# Mutating a nanobody against an ABM domain-containing protein

The target is an ABM domain-containing protein from Gammaproteobacteria.

Target sequence: MIHLIAEIKAASGCEAALEALLKGLLEPTREENGCCQYELFADQQIPGLYIMQEIWCSQETLDQHLVSEHFNHFKLESDRLELVEYVQLRPMNFIG

Starting nanobody, numbered sequentially along the chain: EVQLVESGGGVVQPGGSLRLSCAASGFTSSTYISYWYRQAAGIERELIASITSSGTAYYVDSVKGRFTISRDNSENTMYLQMNSLRAEDTGLYYCAKLVMEPNPGGTYRILNTYWGQGTLVTVSS

This is the structural model for those sequences.
């Protein structure tokens, strides 16, 4: 099991556009065979700050996600439109 | 200093082959995903292939079966083998790397994208 917390911060003025792209990832990602959890959260106080909570069955299944059409579309569009200020990735251990 | 340098571009006839290289230097952090993009004149840059650190690869439909992305970990170099080239493959080809790096002053890692300068591929008779 791979447990990830991804923190994604929108560039100033890009909050709505980034949110739409992130929402577009949800259903295709959840349909992947190796996706155990894929949940999107918006911070209550900081506009444009999002958390993606992810659980993958294995590194192989995470790798398949990272080369999927929906992830590549997200990456290409977010780069083209300069929507993202930063992505911080936190691999986690499950402890309870 | 982190640097990506593409090479191998040139002029080739339709049906021909080229092999592009992307040499990486100055990287101290792990590569998460490596990419090849291309940009034709007057068109936005498009992703054509990507590969993960474990070797899982993706290709856009227009190049499937003709292009192969690969890596040589001992030389820190990525390649794009391009076969059966067509006029529509003409463009500037960029490599890119998504790298997981320690953030300055922080305890977590950030994902940064690094780009090469591009190498020109021209397919013409």
């Amino acid at each position: 099991m791979i447990h990830l917390i991804a923190e994604i911060k929108a560039a100033s003025g890009c909050e709505a556009a980034l949110e739409a792209l992130l929402k577009g990832l949800l259903e295709p990602t959840r349909e992947e065979n190796g996706c155990c959890q894929y949940e999107l959260f918006a911070d209550q106080q900081i506009p444009g700050l999002y958390i993606m909570q992810e659980i993958w069955c294995s590194q192989e299944t995470l790798d398949q996600h990272l080369v999927s059409e929906h992830f590549n579309h997200f990456k290409l569009e977010s780069d083209r439109l300069e929507l993202v200020e930063y992505v911080q990735l936190r691999p986690m251990n499950f402890i309870g | 200093e982190v640097q990506l340098v593409e090479s191998g571009g040139g002029v080739v006839q339709p049906g021909g082959s080229l092999r592009l290289s992307c040499a990486a230097s100055g990287f101290t952090s792990s590569t998460y995903i490596s990419y090849w993009y291309r940009q034709a004149a007057g068109i936005e840059r498009e992703l054509i292939a990507s590969i993960t650190s474990s070797g899982t690869a993706y290709y856009v439909d227009s190049v499937k079966g003709r292009f192969t992305i690969s890596r040589d970990n001992s030389e820190n170099t990525m390649y794009l083998q391009m076969n059966s080239l067509r006029a529509e493959d003409t463009g500037l080809y960029y490599c890119a790397k998504l790298v997981m790096e320690p953030n300055p002053g922080g305890t977590y890692r950030i994902l940064n994208t690094y780009w090469g300068q591009g190498t020109l591929v021209t397919v013409s008779s």

All structures and binding outcomes here are computed predictions rather than measurements.

## Candidate 1

Problem: Is there any binding benefit from combining I33L, Y58R and T113V?

Solution: None; the set is a large predicted liability. In the parent, Ile33 rests against target Leu66, Tyr58 covers target Val67, Glu69 and Asn72, and Thr113 hydrogen-bonds to target Lys75. The variant cannot be placed reliably, and no single mutation can be blamed. The starting design remains the parent.

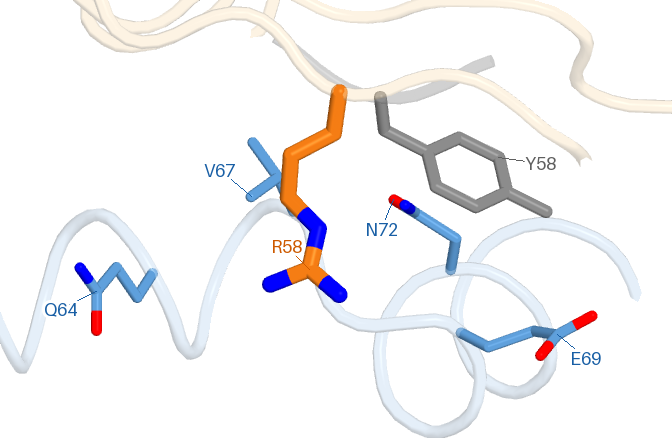
Y58R, with the old side chain gray, the new one orange, and target Gln64, Val67, Glu69 and Asn72 blue. Throughout, dashed lines are the polar contacts of just the one model drawn; some don't hold up in repeat predictions, and the text doesn't count them.

## Candidate 2

Problem: How does N103T stack up against the parent?

Solution: Roughly level in predicted binding. Asparagine and threonine both just graze target Gln88, so this CDR3 position probably contributes little. The parent stays.

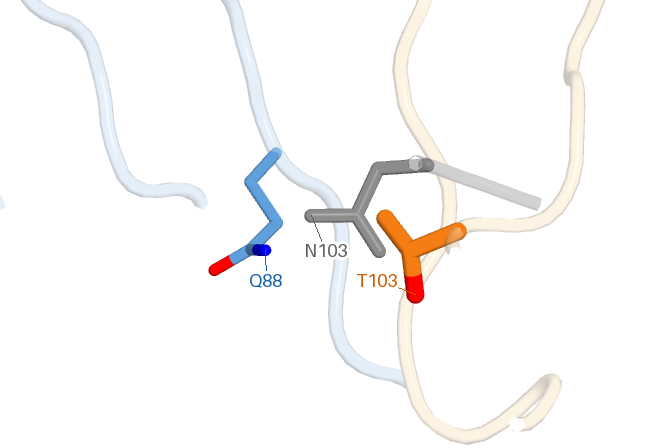
N103T beside target Gln88.

## Candidate 3

Problem: How is binding affected by S50W?

Solution: Negatively, the prediction says. Ser50 in CDR2 lightly brushes target Val67 and Asn72, and with tryptophan no dependable binding arrangement emerges. There may be too little room for an indole ring. Serine is kept.

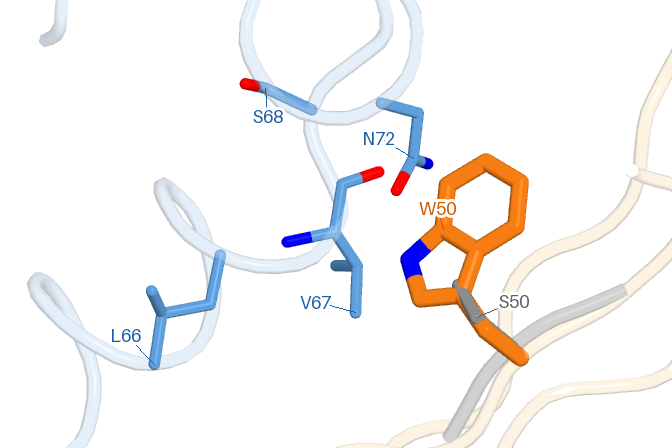
S50W laid onto the parent's pose, with target Leu66, Val67, Ser68 and Asn72.

## Candidate 4

Problem: Is it correct that a variant with Y32K, Y35Q and Y108N outperforms the parent?

Solution: No, it is predicted to underperform severely and is dropped. In CDR1, Tyr32 lies against target Leu66 and Leu89, and Tyr35 against target Lys75. Tyr108 in CDR3 meets target Gln88 and Arg90. Removing three aromatic rings plausibly costs too much packing surface, though the variant's placement is uncertain.

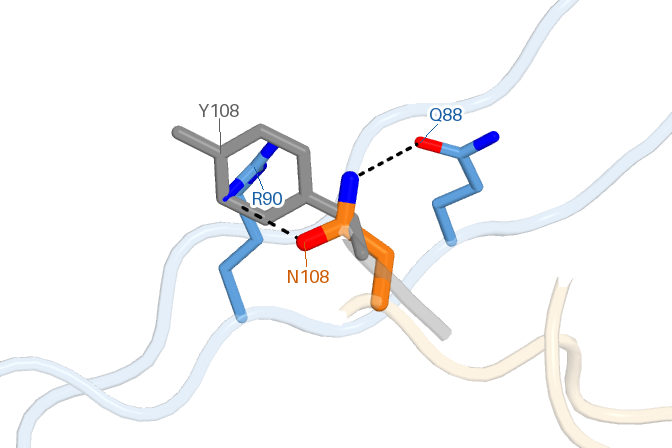
Y108N with target Gln88 and Arg90.

## Candidate 5

Problem: Would you expect L98D to loosen the binder's hold?

Solution: No, the modelled hold is about the same. Leu98 in CDR3 leans on target Lys75, whereas aspartate forms a salt bridge with it. Lysine offers both a hydrocarbon stem and a charged tip, so one interaction may substitute for the other. Leucine stays.

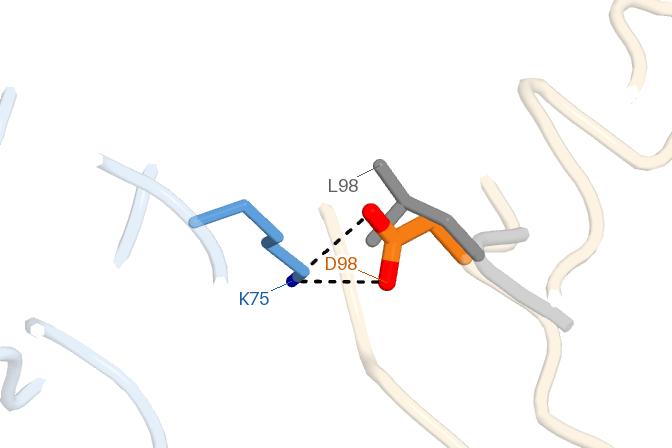
L98D beside target Lys75.

## Candidate 6

Problem: Do T52I, Y58N and L111G together bring any benefit?

Solution: Neither benefit nor harm is predicted, so the parent stands. In CDR2, Ile52 retains contact with target Asp63, while Asn58 trades tyrosine's broad coverage for packing and a backbone hydrogen bond at target Val67. In CDR3, Gly111 loses leucine's packing and backbone bond with target Val87. The binder shifts, and new contacts, including a backbone bond from Tyr108 to target Leu89, may offset the losses.

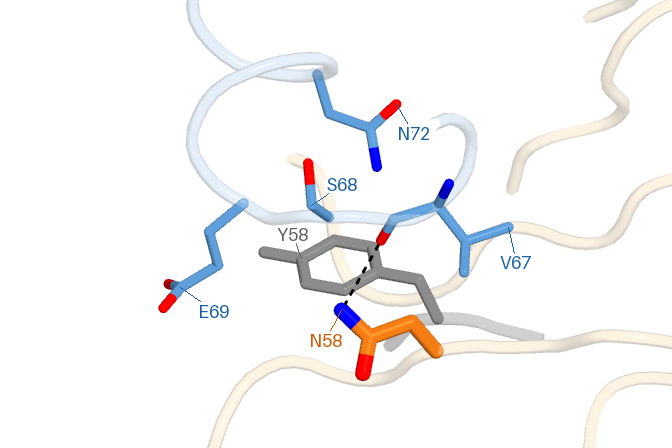
Y58N with target Val67, Ser68, Glu69 and Asn72.

## Candidate 7

Problem: Where does L111F stand relative to the parent?

Solution: Behind it in predicted binding, so leucine stays. Leu111 sits against Val87 on a target strand, their backbones hydrogen-bonded. The variant has no trustworthy pose. Since glycine is tolerated here alongside other mutations, the ring's bulk is a likelier problem than the loss of leucine.

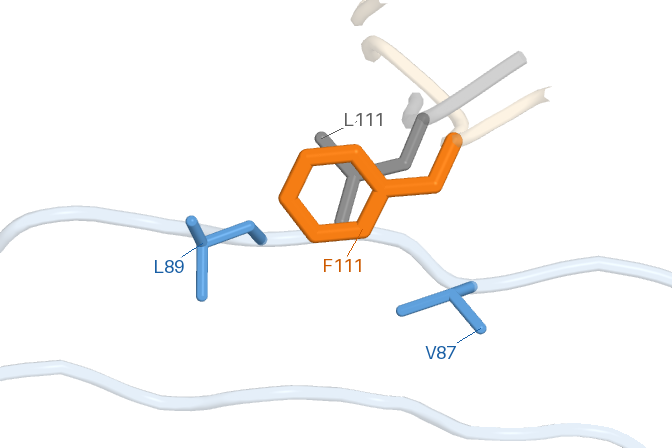
L111F with target Val87 and Leu89.

## Candidate 8

Problem: What does A57T do to binding?

Solution: Very little, as computed. This CDR2 residue hardly reaches target Val67 with either side chain, so the added hydroxyl and methyl apparently find no partner. Alanine remains.

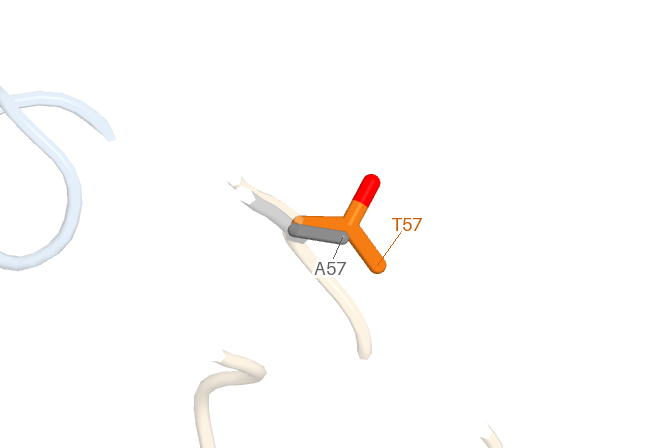
A57T, with no target residue close enough to draw.

## Candidate 9

Problem: Is it fair to say that combining T52A, Y58N and R109E beats the parent?

Solution: No, predicted performance is on par, and the parent stays. Ala52 largely withdraws from target Asp63, and Asn58 touches only target Val67. Glu109 in CDR3 preserves the bond to target Leu89, presumably because a link between backbones can survive a charge reversal. Elsewhere, new hydrogen bonds from binder Tyr35 and Tyr37 may compensate for Ser54 losing its bond to target Asp63.

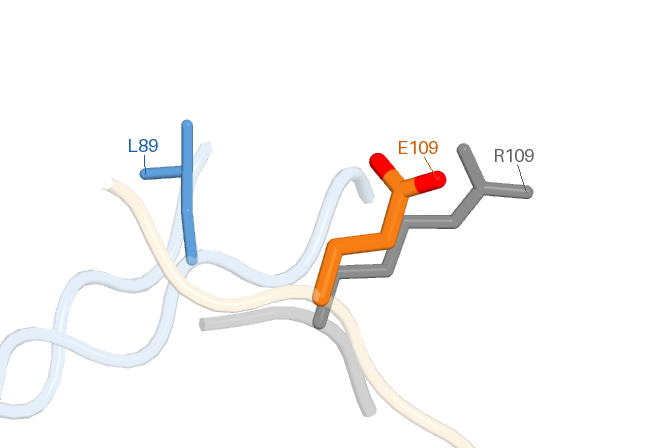
R109E beside target Leu89.

## Candidate 10

Problem: Should T113G weaken the binder's grip?

Solution: No, it tightens the predicted grip, making this the new parent. The CDR3 threonine's hydrogen bond to target Lys75 disappears, but other contacts reorganize. The backbone bond to target Leu89 passes from Arg109 to Tyr108, which leaves target Gln88 and Arg90. Binder Thr107 now meets target Arg90, and binder Ile33 reaches target Phe71. Glycine's flexibility may let the loop settle better along the strand.

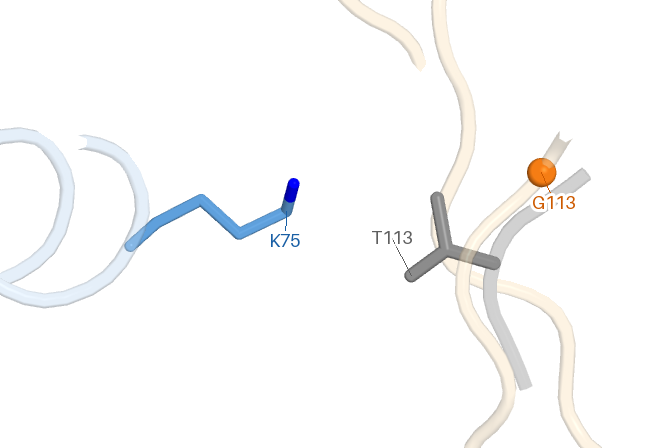
T113G beside target Lys75.

## Candidate 11

Problem: Is anything gained from I33V, Y58N and T107S together?

Solution: Yes, a predicted binding benefit, and all three carry forward. Val33 in CDR1 keeps target Leu66 but loses target Phe71. Asn58 gives up target Glu69 and hydrogen-bonds to the backbone of target Val67, while Ser107 stays against target Arg90. Binder Ser50 also gains a hydrogen bond to target Asn72. These new bonds may explain the gain, but no mutation is isolated.

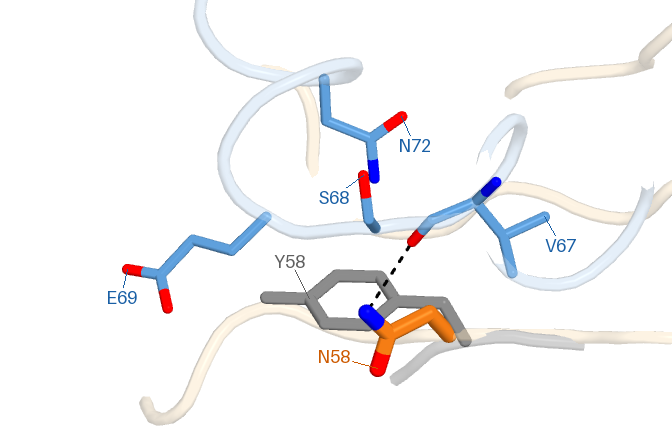
Y58N near target Val67, Ser68, Glu69 and Asn72.

## Candidate 12

Problem: How does T56N compare with the parent?

Solution: Far behind in predicted binding, so threonine stays. Thr56 in CDR2 nestles against target Asp63 and Gln64, and asparagine retains only the former. The pose shifts, and CDR3 loses its hydrogen bonds to target Leu89 and Arg90. Threonine's branched shape may help seat the whole binder.

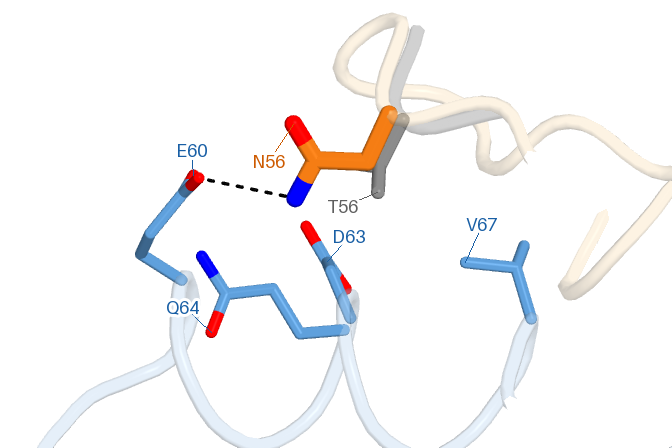
T56N with target Glu60, Asp63, Gln64 and Val67.

## Candidate 13

Problem: How does binding respond to Y35R, S54G and G105A together?

Solution: Very negatively in the prediction, and the set is discarded. With no reliable pose, explanations are tentative. Arg35 could repel target Lys75 where tyrosine packs, Gly54 lacks the hydroxyl for bonding to target Asp63, and Ala105 could distort the CDR3 backbone that bonds to target Arg90.

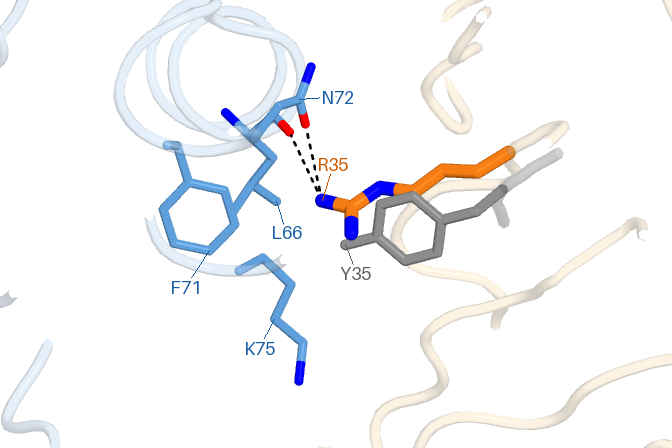
Y35R with target Leu66, Phe71, Asn72 and Lys75.

## Candidate 14

Problem: Is it true that S50I, T52R and S107G jointly improve on the parent?

Solution: No, predicted binding is far worse, so the parent stays. Ile50 cannot reproduce serine's hydrogen bond to target Asn72, and Gly107 has no side chain to lay against target Arg90. Arg52 complements target Asp63 in charge but may be too long. No credible complex emerges to separate these possibilities.

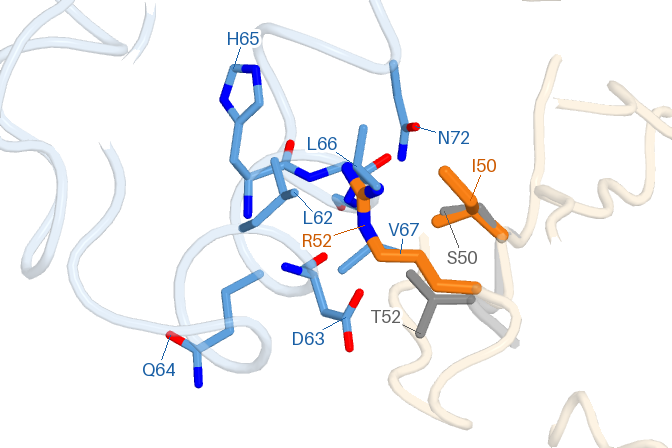
T52R and S50I laid onto the parent's pose, with target Leu62, Asp63, Gln64, His65, Leu66, Val67 and Asn72.

## Candidate 15

Problem: Would T52V loosen the hold on the target?

Solution: No, the computed hold tightens, and the variant becomes the parent. Valine replaces threonine's hydroxyl with a methyl, keeping contact with target Asp63 and adding target Leu66. A nonpolar group of similar size probably suits that helix leucine better.

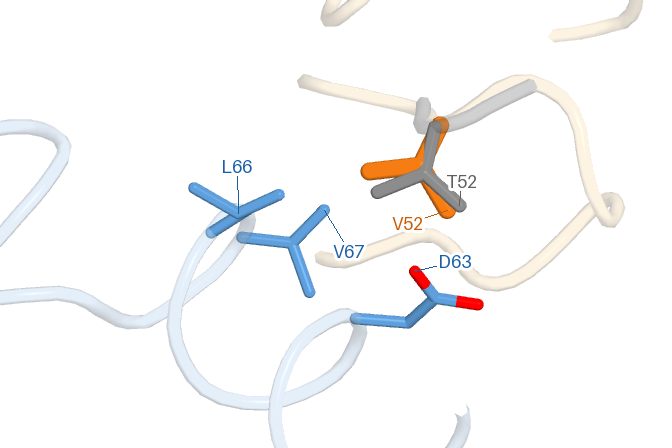
T52V with target Asp63, Leu66 and Val67.

## Candidate 16

Problem: Does binding benefit from T31R, T56I and N112P together?

Solution: No, the set is a predicted liability and is not kept. Ile56 adds target Glu60 to threonine's contacts, while position 31 has no lasting contact before or after. Pro112 loses asparagine's faint touch on target Lys75 and Asp79 and may constrain CDR3. Despite gains elsewhere, binder Tyr32 and Val52 both lose target Leu66, which may explain the decline.

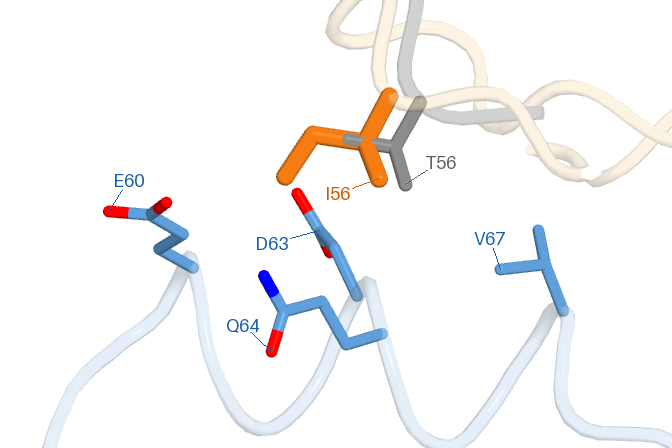
T56I with target Glu60, Asp63, Gln64 and Val67.

## The resulting design

The best design is candidate 15, which carries I33V, T52V, Y58N, T107S and T113G and is predicted to bind far better than the start.

Final sequence: EVQLVESGGGVVQPGGSLRLSCAASGFTSSTYVSYWYRQAAGIERELIASIVSSGTANYVDSVKGRFTISRDNSENTMYLQMNSLRAEDTGLYYCAKLVMEPNPGGSYRILNGYWGQGTLVTVSS

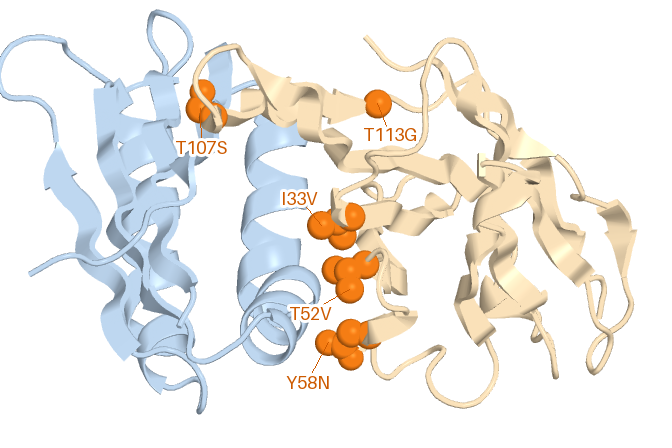
The final complex, with the target pale blue, the binder pale orange and side chains that differ from the start as orange spheres.

## What this target wants

Along the target's helices, the predictions favor compact CDR2 side chains. Binder Val52 and Thr56 supply branched packing around target Asp63, while Ser50, Ser54 and Asn58 hydrogen-bond to target Asn72, Asp63 and the Val67 backbone, respectively. Aromatic and aliphatic residues surround them: binder Tyr32, Val33 and Val52 cover target Leu66, and binder Tyr35, Tyr37 and Leu98 engage target Lys75.

Along the target's strand, the predictions favor backbone hydrogen bonds from binder Gly105, Tyr108 and Ile110 to target Arg90, Leu89 and Val87, respectively, apparently helped by glycine at binder position 113.

They argue against bulky rings at binder positions 50 and 111, asparagine at 56, and removing the tyrosines at 32, 35 and 108 together. Arginine at 35, 52 or 58 also warrants caution, although each appears only alongside other mutations.